# Side-chain changes in a nanobody against a Desulfurobacterium Roadblock/LAMTOR2 protein

The target is a Roadblock/LAMTOR2 domain-containing protein from Desulfurobacterium, and the sequence shown may be a single domain of it. The binder is a 119-residue nanobody (VHH).

Target sequence: MKEVLKNLAEESKEIKALAIVDEEGLIIAEYSKPNLNFDIEEMASLIITPALRLSEAFTDVNKEENLEEMVAFLTDNIVILYKLAYETYLVAVLEKTPLYGKARFIVKKNLVTLRETL

Starting nanobody: EVQLVESGGGVVQPGGSLRLSCAASGSTFSILVSAWYRQAPGKQRELVALIFESGFIISADSVKGRFTISRVNAKDTVYLQMNSLRPEDTALYYCYMRVEISGEKRQYWGQGTLVTVSS

Here is the predicted structure of the unmutated complex.
């Protein structure tokens, strides 16, 4: 699991850190590149709570409408949350750059592999 | 409030086995998630195994096939059966639980039990 995250992070310079977390932000696995000015566990905890509330709001109205991806554009980072499986989520922290779409594509295309390694 | 008490740590030779136990006690609660984490000297704490309320299990690759997490709901106890122990399994092992008390989710950690694998 950690090795899969490491390989994924190394596919793109723009990927700073990856974490698989539960619905409370508890780290299941993580990989962070060196010399970051943030803690991936803290980042995951900050995005998971609003993401779950947003997902519940839509699911309460329509059970077929579930959150699959949430993106936050911050001053220095782009933080993305993906639903994986069961009560698990992938959090990706990306470099703030016009080319973030390439990094997002790389993360998204690897979601199937990540789900299979759970 | 809930308290977690780990037991079963100790010194064992390579290839040996140990069974860790973590018993939860306190107010009326239901267990949502149980897990074992470990931390070796100079390393970050890592997940060993986790069991969700549904019974779905996640285990670290380094312990798959050797360690088994299980629970006995009637005893509010989670176990870690550790077989084929290696020196690299030497660490402080922590129990983690997420519980529901009166509609609120709470998270608890044990104080840890030491496992030493050496000749």
């Amino acid at each position: 699991m950690k090795e899969v995250l490491k390989n994924l992070a190394e596919e793109s310079k723009e990927i700073k850190a990856l974490a698989i977390v539960d619905e409370e932000g508890l780290i299941i696995a993580e990989y962070s590149k060196p010399n970051l000015n943030f803690d991936i566990e803290e980042m995951a905890s900050l995005i998971i709570t609003p993401a779950l509330r947003l997902s519940e709001a839509f699911t309460d109205v329509n059970k077929e409408e579930n959150l699959e991806e949430m993106v936050a554009f911050l001053t220095d980072n782009i933080v993305i949350l993906y639903k994986l499986a069961y009560e698990t989520y992938l959090v990706a922290v990306l470099e703030k750059t016009p080319l973030y779409g390439k990094a997002r594509f790389i993360v998204k295309k690897n979601l199937v592999t990540l789900r299979e390694t759970l | 409030e809930v308290q977690l008490v780990e037991s079963g740590g100790g010194v064992v030779q390579p290839g040996g086995s140990l069974r860790l136990s973590c018993a939860a006690s306190g107010s009326t609660f239901s267990i949502l998630v149980s897990a074992w984490y470990r931390q070796a000297p100079g390393k970050q704490r890592e997940l060993v195994a986790l069991i969700f309320e549904s019974g779905f299990i996640i285990s670290a690759d380094s312990v798959k096939g050797r360690f088994t997490i299980s629970r006995v709901n009637a005893k509010d106890t989670v176990y870690l059966q550790m077989n084929s122990l290696r020196p690299e399994d030497t660490a402080l092992y922590y129990c983690y639980m997420r519980v529901e008390i009166s509609g609120e989710k709470r998270q608890y950690w044990g104080q840890g039990t030491l496992v030493t694998v050496s000749s």

The site combines an acidic group of target residues (D22, E23, E24 and E87) with hydrophobic side chains, including L26, I28 and Y86. Most of these lie in loops, while D22, I28 and neighbouring T88 lie in strands. The nanobody approaches with CDR2, CDR3 and part of its framework. Numbering is sequential along each chain and follows no antibody scheme.

All structures are predicted, and every change in binding comes from a computational model's assessment of them rather than from measurement. Each step is compared with the parent, the leading design at that point.

## 1. F52D

Binder F52, in CDR2, rests against target E87 and T88. With aspartate here, the design is a poorer predicted binder and is not kept. No reliable pose emerges, but the change probably both removes packing surface and brings a negative charge toward an acidic patch.

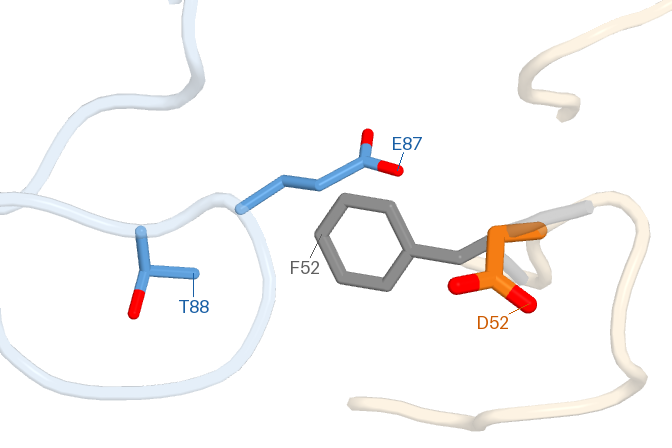
F52D overlaid on the parent's pose near target E87 and T88, with the old side chain gray, the new one orange and target residues blue. Only one of the repeated predictions is pictured each time, with dashes for its possible hydrogen bonds; the text follows the consensus of the predictions, so the two can differ.

## 2. F56V

The ring of binder F56, also in CDR2, lies against target Y86. The valine variant is less likely to bind, by the model, and the parent stands. Its placement is uncertain; a short, branched side chain may be unable to replace the contact between two rings.

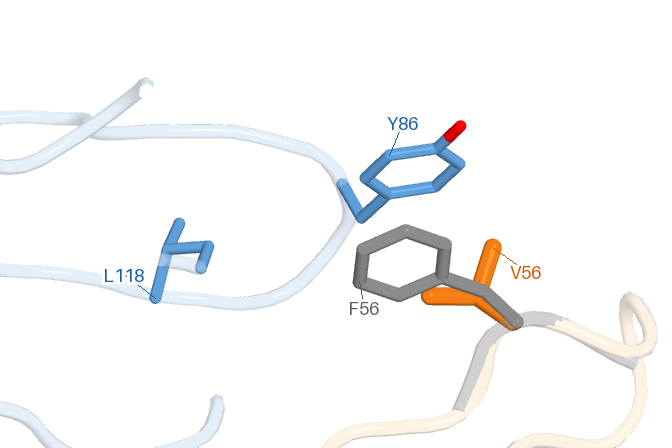
F56V overlaid on the parent's pose, with target Y86 and L118.

## 3. E104R

Binder E104, in CDR3, has no consistent contact with the target. Arginine here gives a far better predicted binder, which becomes the parent. R104 makes no consistent contact either, so direct interactions do not explain the gain. Reversing the charge may improve longer-range attraction to the acidic site.

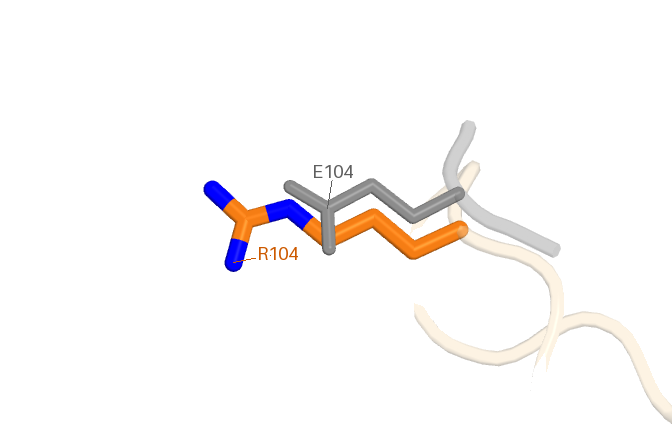
E104R, with no target residue near enough to be drawn.

## 4. Y96G

Binder Y96, in CDR3, covers target L26, as do framework residues Y37 and W109 in the starting design. By the model, the glycine variant is far less likely to bind, and tyrosine stays. The complex cannot be placed with confidence. Removing the side chain plausibly opens a cavity beside the leucine and loosens the base of CDR3.

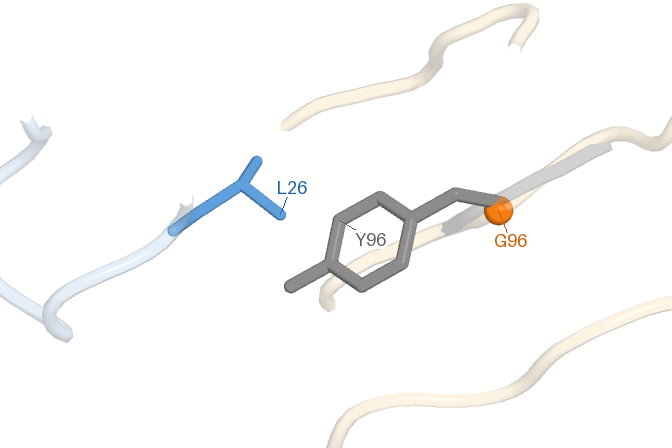
Y96G overlaid on the parent's pose beside target L26.

## 5. F56A

In the current parent, binder F56 touches both target Y86 and L118. Cutting it to alanine makes a far poorer predicted binder, which is dropped. There is no dependable pose. As with valine, a small side chain probably leaves this hydrophobic surface uncovered.

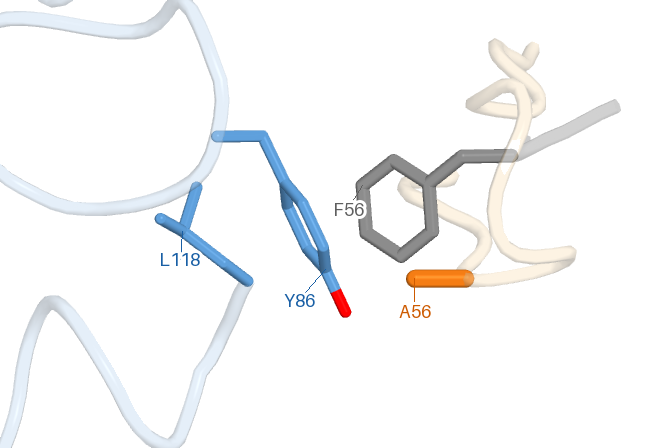
F56A with target Y86 and L118.

## 6. R98T

Binder R98, in CDR3, forms a salt bridge with target D22 and lies against E24. The threonine variant is much less likely to bind, by the model, so arginine remains. No docking arrangement is convincing, presumably because threonine has neither the reach nor the charge to pair with the acidic residues.

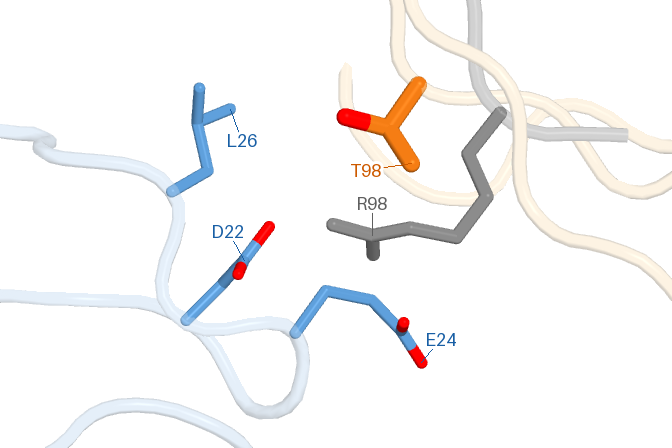
R98T with target D22, E24 and L26.

## 7. S54G

Binder S54, in CDR2, makes no lasting target contact in this parent. Glycine yields a poorer predicted binder and is not adopted. It also makes no lasting contact, leaving the loss unexplained by the interface. Added flexibility in the loop is one possibility.

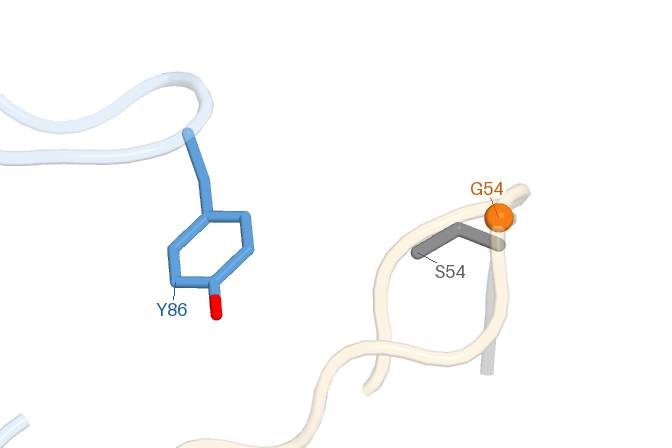
S54G near target Y86.

## 8. F52R

Binder F52 still sits against target E87 and T88. With arginine in its place, the design is more likely to bind, by the model, and becomes the parent. R52 keeps the packing against E87 and forms salt bridges with target D22, E23 and E87, while binder R98 gains one with E23. Charge complementarity is the likely reason, consistent with the opposite effect of aspartate in step 1.

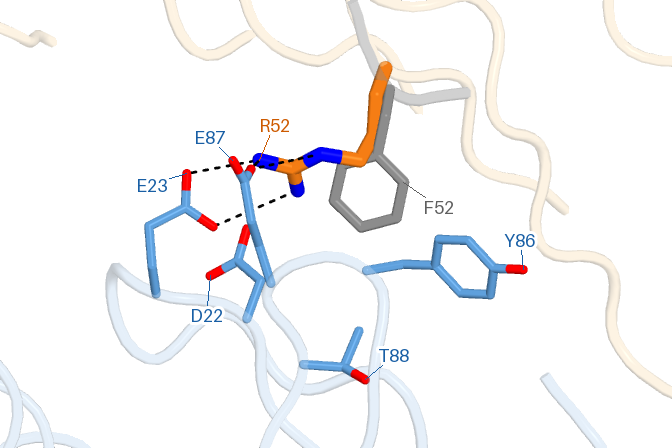
F52R with target D22, E23, Y86, E87 and T88.

## 9. R98N

Binder R98 now pairs with target D22 and E23 and rests against E24. The asparagine variant is a far poorer predicted binder and is set aside. Its pose is unresolved. A short, neutral amide can donate hydrogen bonds but apparently cannot stand in for the salt bridges, even with R52 nearby.

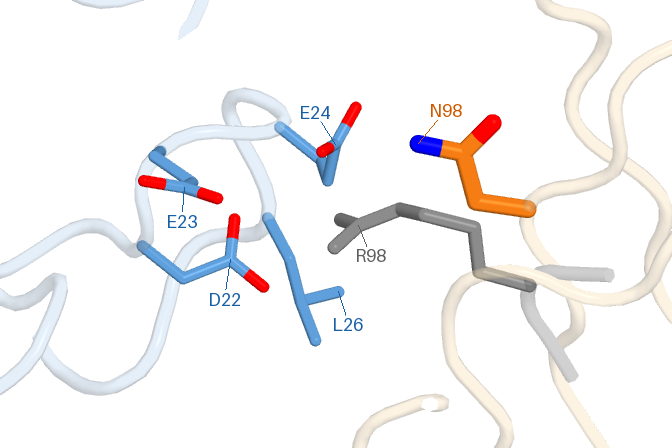
R98N with target D22, E23, E24 and L26.

## 10. R98Y

Tyrosine replaces the same binder arginine, the partner of target D22, E23 and E24. The model finds this design far less likely to bind, and the parent is unchanged. No trustworthy pose is obtained. Bulk and a hydroxyl group seem insufficient without the positive charge.

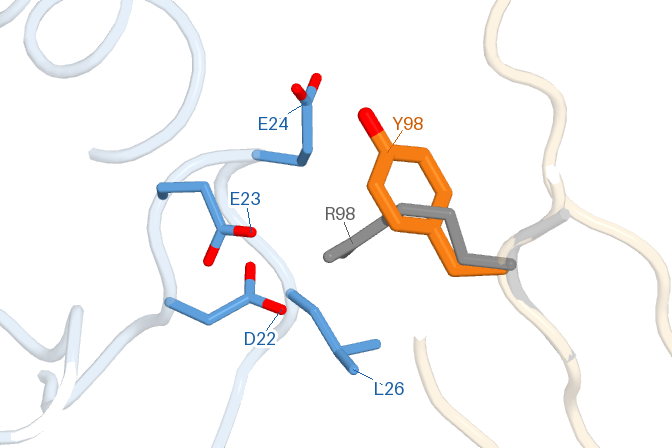
R98Y overlaid on the parent's pose, with target D22, E23, E24 and L26.

## 11. L50W and F56Y

In binder CDR2, L50 only grazes target L26, and F56 contacts target Y86. Together the changes give a much poorer predicted binder, and neither is kept. W50 hydrogen-bonds to target D22 and presses against D22 and I28. Y56 retains the Y86 contact and hydrogen-bonds to the backbone of target L118. However, binder R52 loses its salt bridge with D22. The large indole may crowd that pairing, although the effects of the two changes cannot be separated.

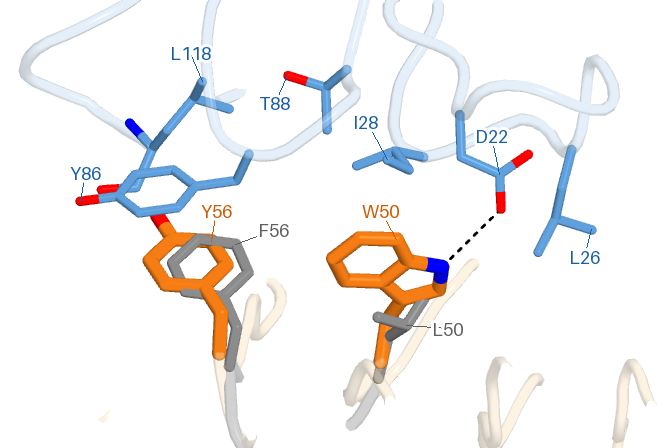
L50W and F56Y with target D22, L26, I28, Y86, T88 and L118.

## 12. Y96M

Binder Y96 lies against target L26. Methionine leaves the design less likely to bind, by the model, and is not carried forward. M96 still reaches L26, so the difference may be one of fit: a flexible chain could cover the leucine less well than a flat ring.

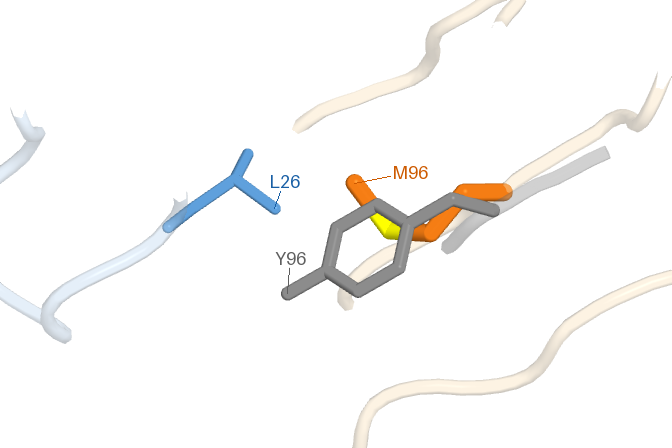
Y96M beside target L26.

## 13. S59D and K105S

Binder S59, in CDR2, brushes target M1, while K105, in CDR3, forms a salt bridge with target E24. The double variant is a far poorer predicted binder and is discarded. Its position on the target is uncertain. Both changes make the nanobody more negative and one removes a salt-bridge partner, so either or both could be responsible.

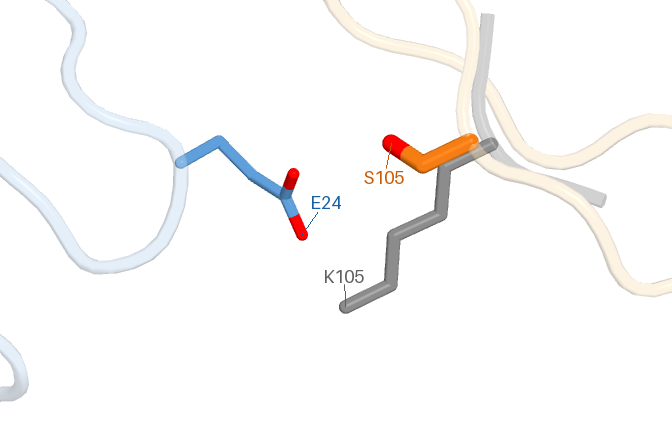
K105S overlaid on the parent's pose near target E24.

## 14. R98M

Methionine replaces binder R98, which bridges to target D22 and E23 and lies along E24. By the model, binding becomes far less likely, and arginine is retained. Again no pose is reliable. Methionine offers much of arginine's length without its charged tip, which further suggests that the charged group is essential here.

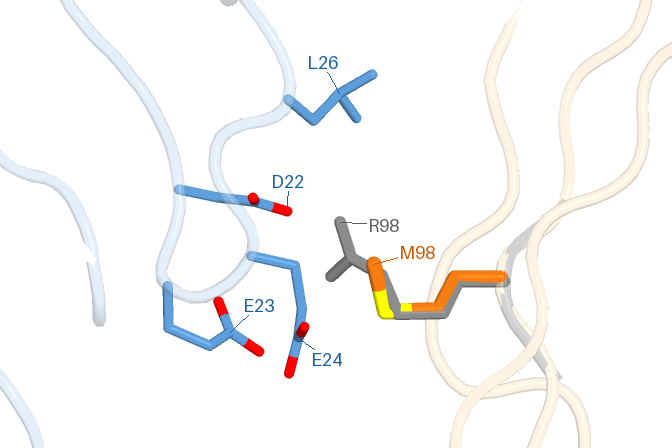
R98M overlaid on the parent's pose, with target D22, E23, E24 and L26.

## 15. R52L and F56H

Binder R52 forms salt bridges with target D22, E23 and E87, and binder F56 rests on target Y86. The pair of changes gives a better predicted binder, the new parent. L52 makes only light contact with target D22, Y86, E87 and T88, and H56 keeps a ring against Y86.

Elsewhere, binder L50 now meets target I28, and the backbone of binder S54 hydrogen-bonds to target E87. Binder R98 loses its bridge to target E23, and binder E53 comes close to that like charge. A better-seated CDR2 may outweigh the lost salt bridges, but neither change can be credited alone.

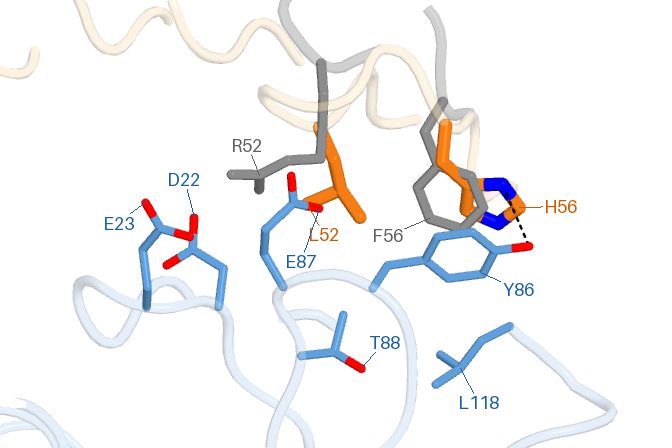
R52L and F56H with target D22, E23, Y86, E87, T88 and L118.

## 16. E53R and S59R

In CDR2, binder E53 sits near the similarly charged target E23, and S59 skims target M1. With both changed to arginine, the design is about as likely to bind, by the model, so the parent stays. R53 lies against E23 and forms a salt bridge with it, R59 still only skims M1, and binder L52 settles against target T88. The contacts do not explain the lack of gain; an exposed salt bridge may be worth little, or the changes may offset each other.

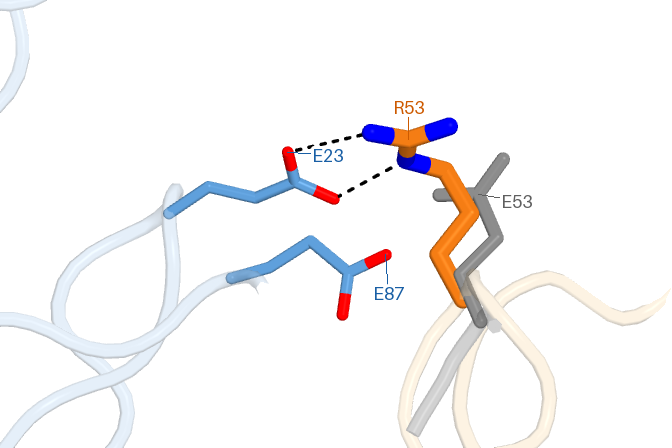
E53R with target E23 and E87.

## 17. L52E and S54K

Binder L52 lightly contacts target D22, Y86, E87 and T88, while binder S54 hydrogen-bonds to E87 through both backbone and side chain. A far poorer predicted binder results, and both changes are dropped. No secure pose is found. Glutamate at 52 may be repelled, as aspartate seemed to be, and lysine at 54 may disrupt the hydrogen bonds.

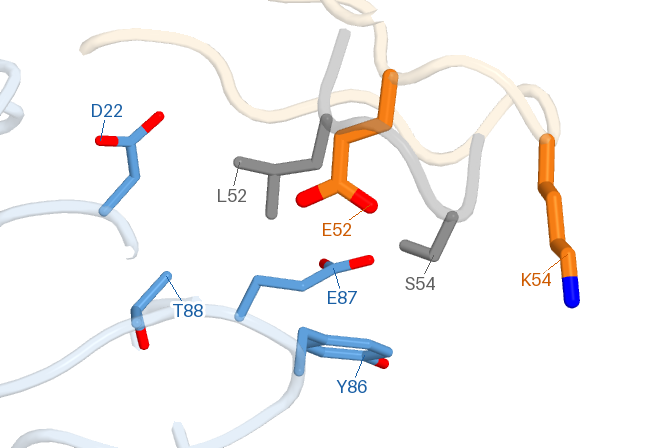
L52E and S54K overlaid on the parent's pose, with target D22, Y86, E87 and T88.

## 18. E53D

Binder E53 lies close to target E23. Although aspartate keeps the same charge, the variant is far less likely to bind, by the model, and is not kept. D53 has no persistent target contact, binder S54 loses its hydrogen bonds to target E87, and binder I58 loses contact with target I28. The shorter side chain may alter the shape of CDR2 and unseat its neighbours.

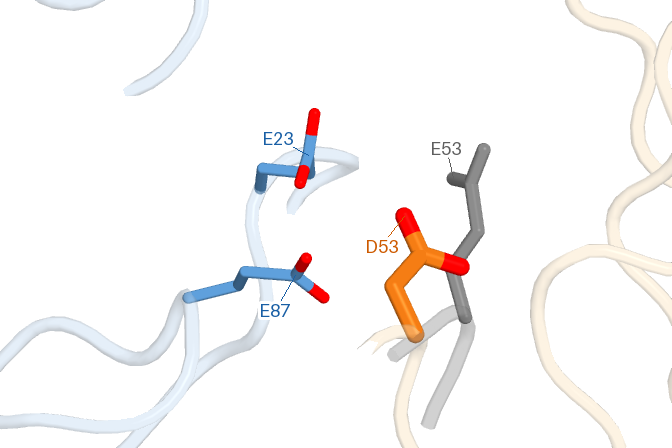
E53D with target E23 and E87.

## 19. Y96F

Binder Y96 covers target L26. The phenylalanine variant is about as good a predicted binder, and the parent is retained. F96 preserves the L26 contact, suggesting that the ring matters and the hydroxyl adds little.

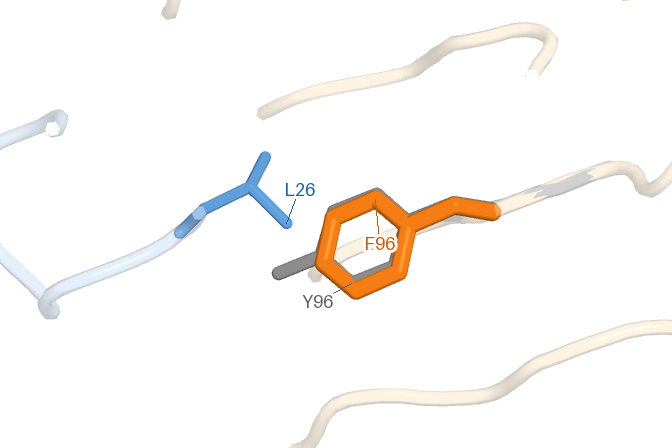
Y96F beside target L26.

## Final design and what the target favors

The best design is the one from step 15, carrying F52L, F56H and E104R relative to the start. It is a far better predicted binder than the starting nanobody, and its interface is modelled with confidence.

Final nanobody: EVQLVESGGGVVQPGGSLRLSCAASGSTFSILVSAWYRQAPGKQRELVALILESGHIISADSVKGRFTISRVNAKDTVYLQMNSLRPEDTALYYCYMRVEISGRKRQYWGQGTLVTVSS

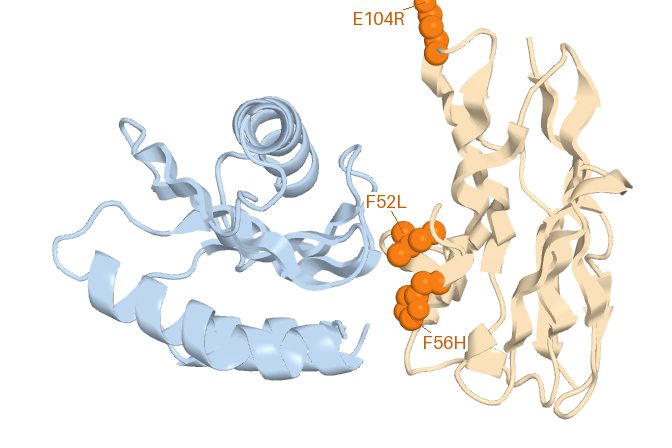
The final complex, with the target pale blue, the binder pale orange and side chains that differ from the start as orange spheres.

The predictions favor positive charge in CDR3, facing the acidic site. Binder R98 pairs with target D22 and tolerates none of the neutral replacements tried. Binder K105 pairs with target E23 and E24, though it is never changed alone, and arginine is preferred to glutamate at 104 despite making no consistent contact.

On the hydrophobic side, the model prefers tyrosine or phenylalanine at binder position 96 against target L26, and a ring at 56 against target Y86. Binder Y37 also covers L26 and hydrogen-bonds to the backbone of target I27. Binder L47, L50 and I58 surround target I28, and binder D61 bonds to the backbone of target M1. Of these supporting positions, only 50 is varied.

In CDR2, the predictions favor arginine at 52, or better still leucine combined with H56, along with S54 placed to hydrogen-bond to target E87. They argue against acidic residues at 52, aspartate at 53, glycine at 54 or 96, small side chains at 56, and the combination of W50 with Y56. Added contacts alone do not assure a better predicted binder.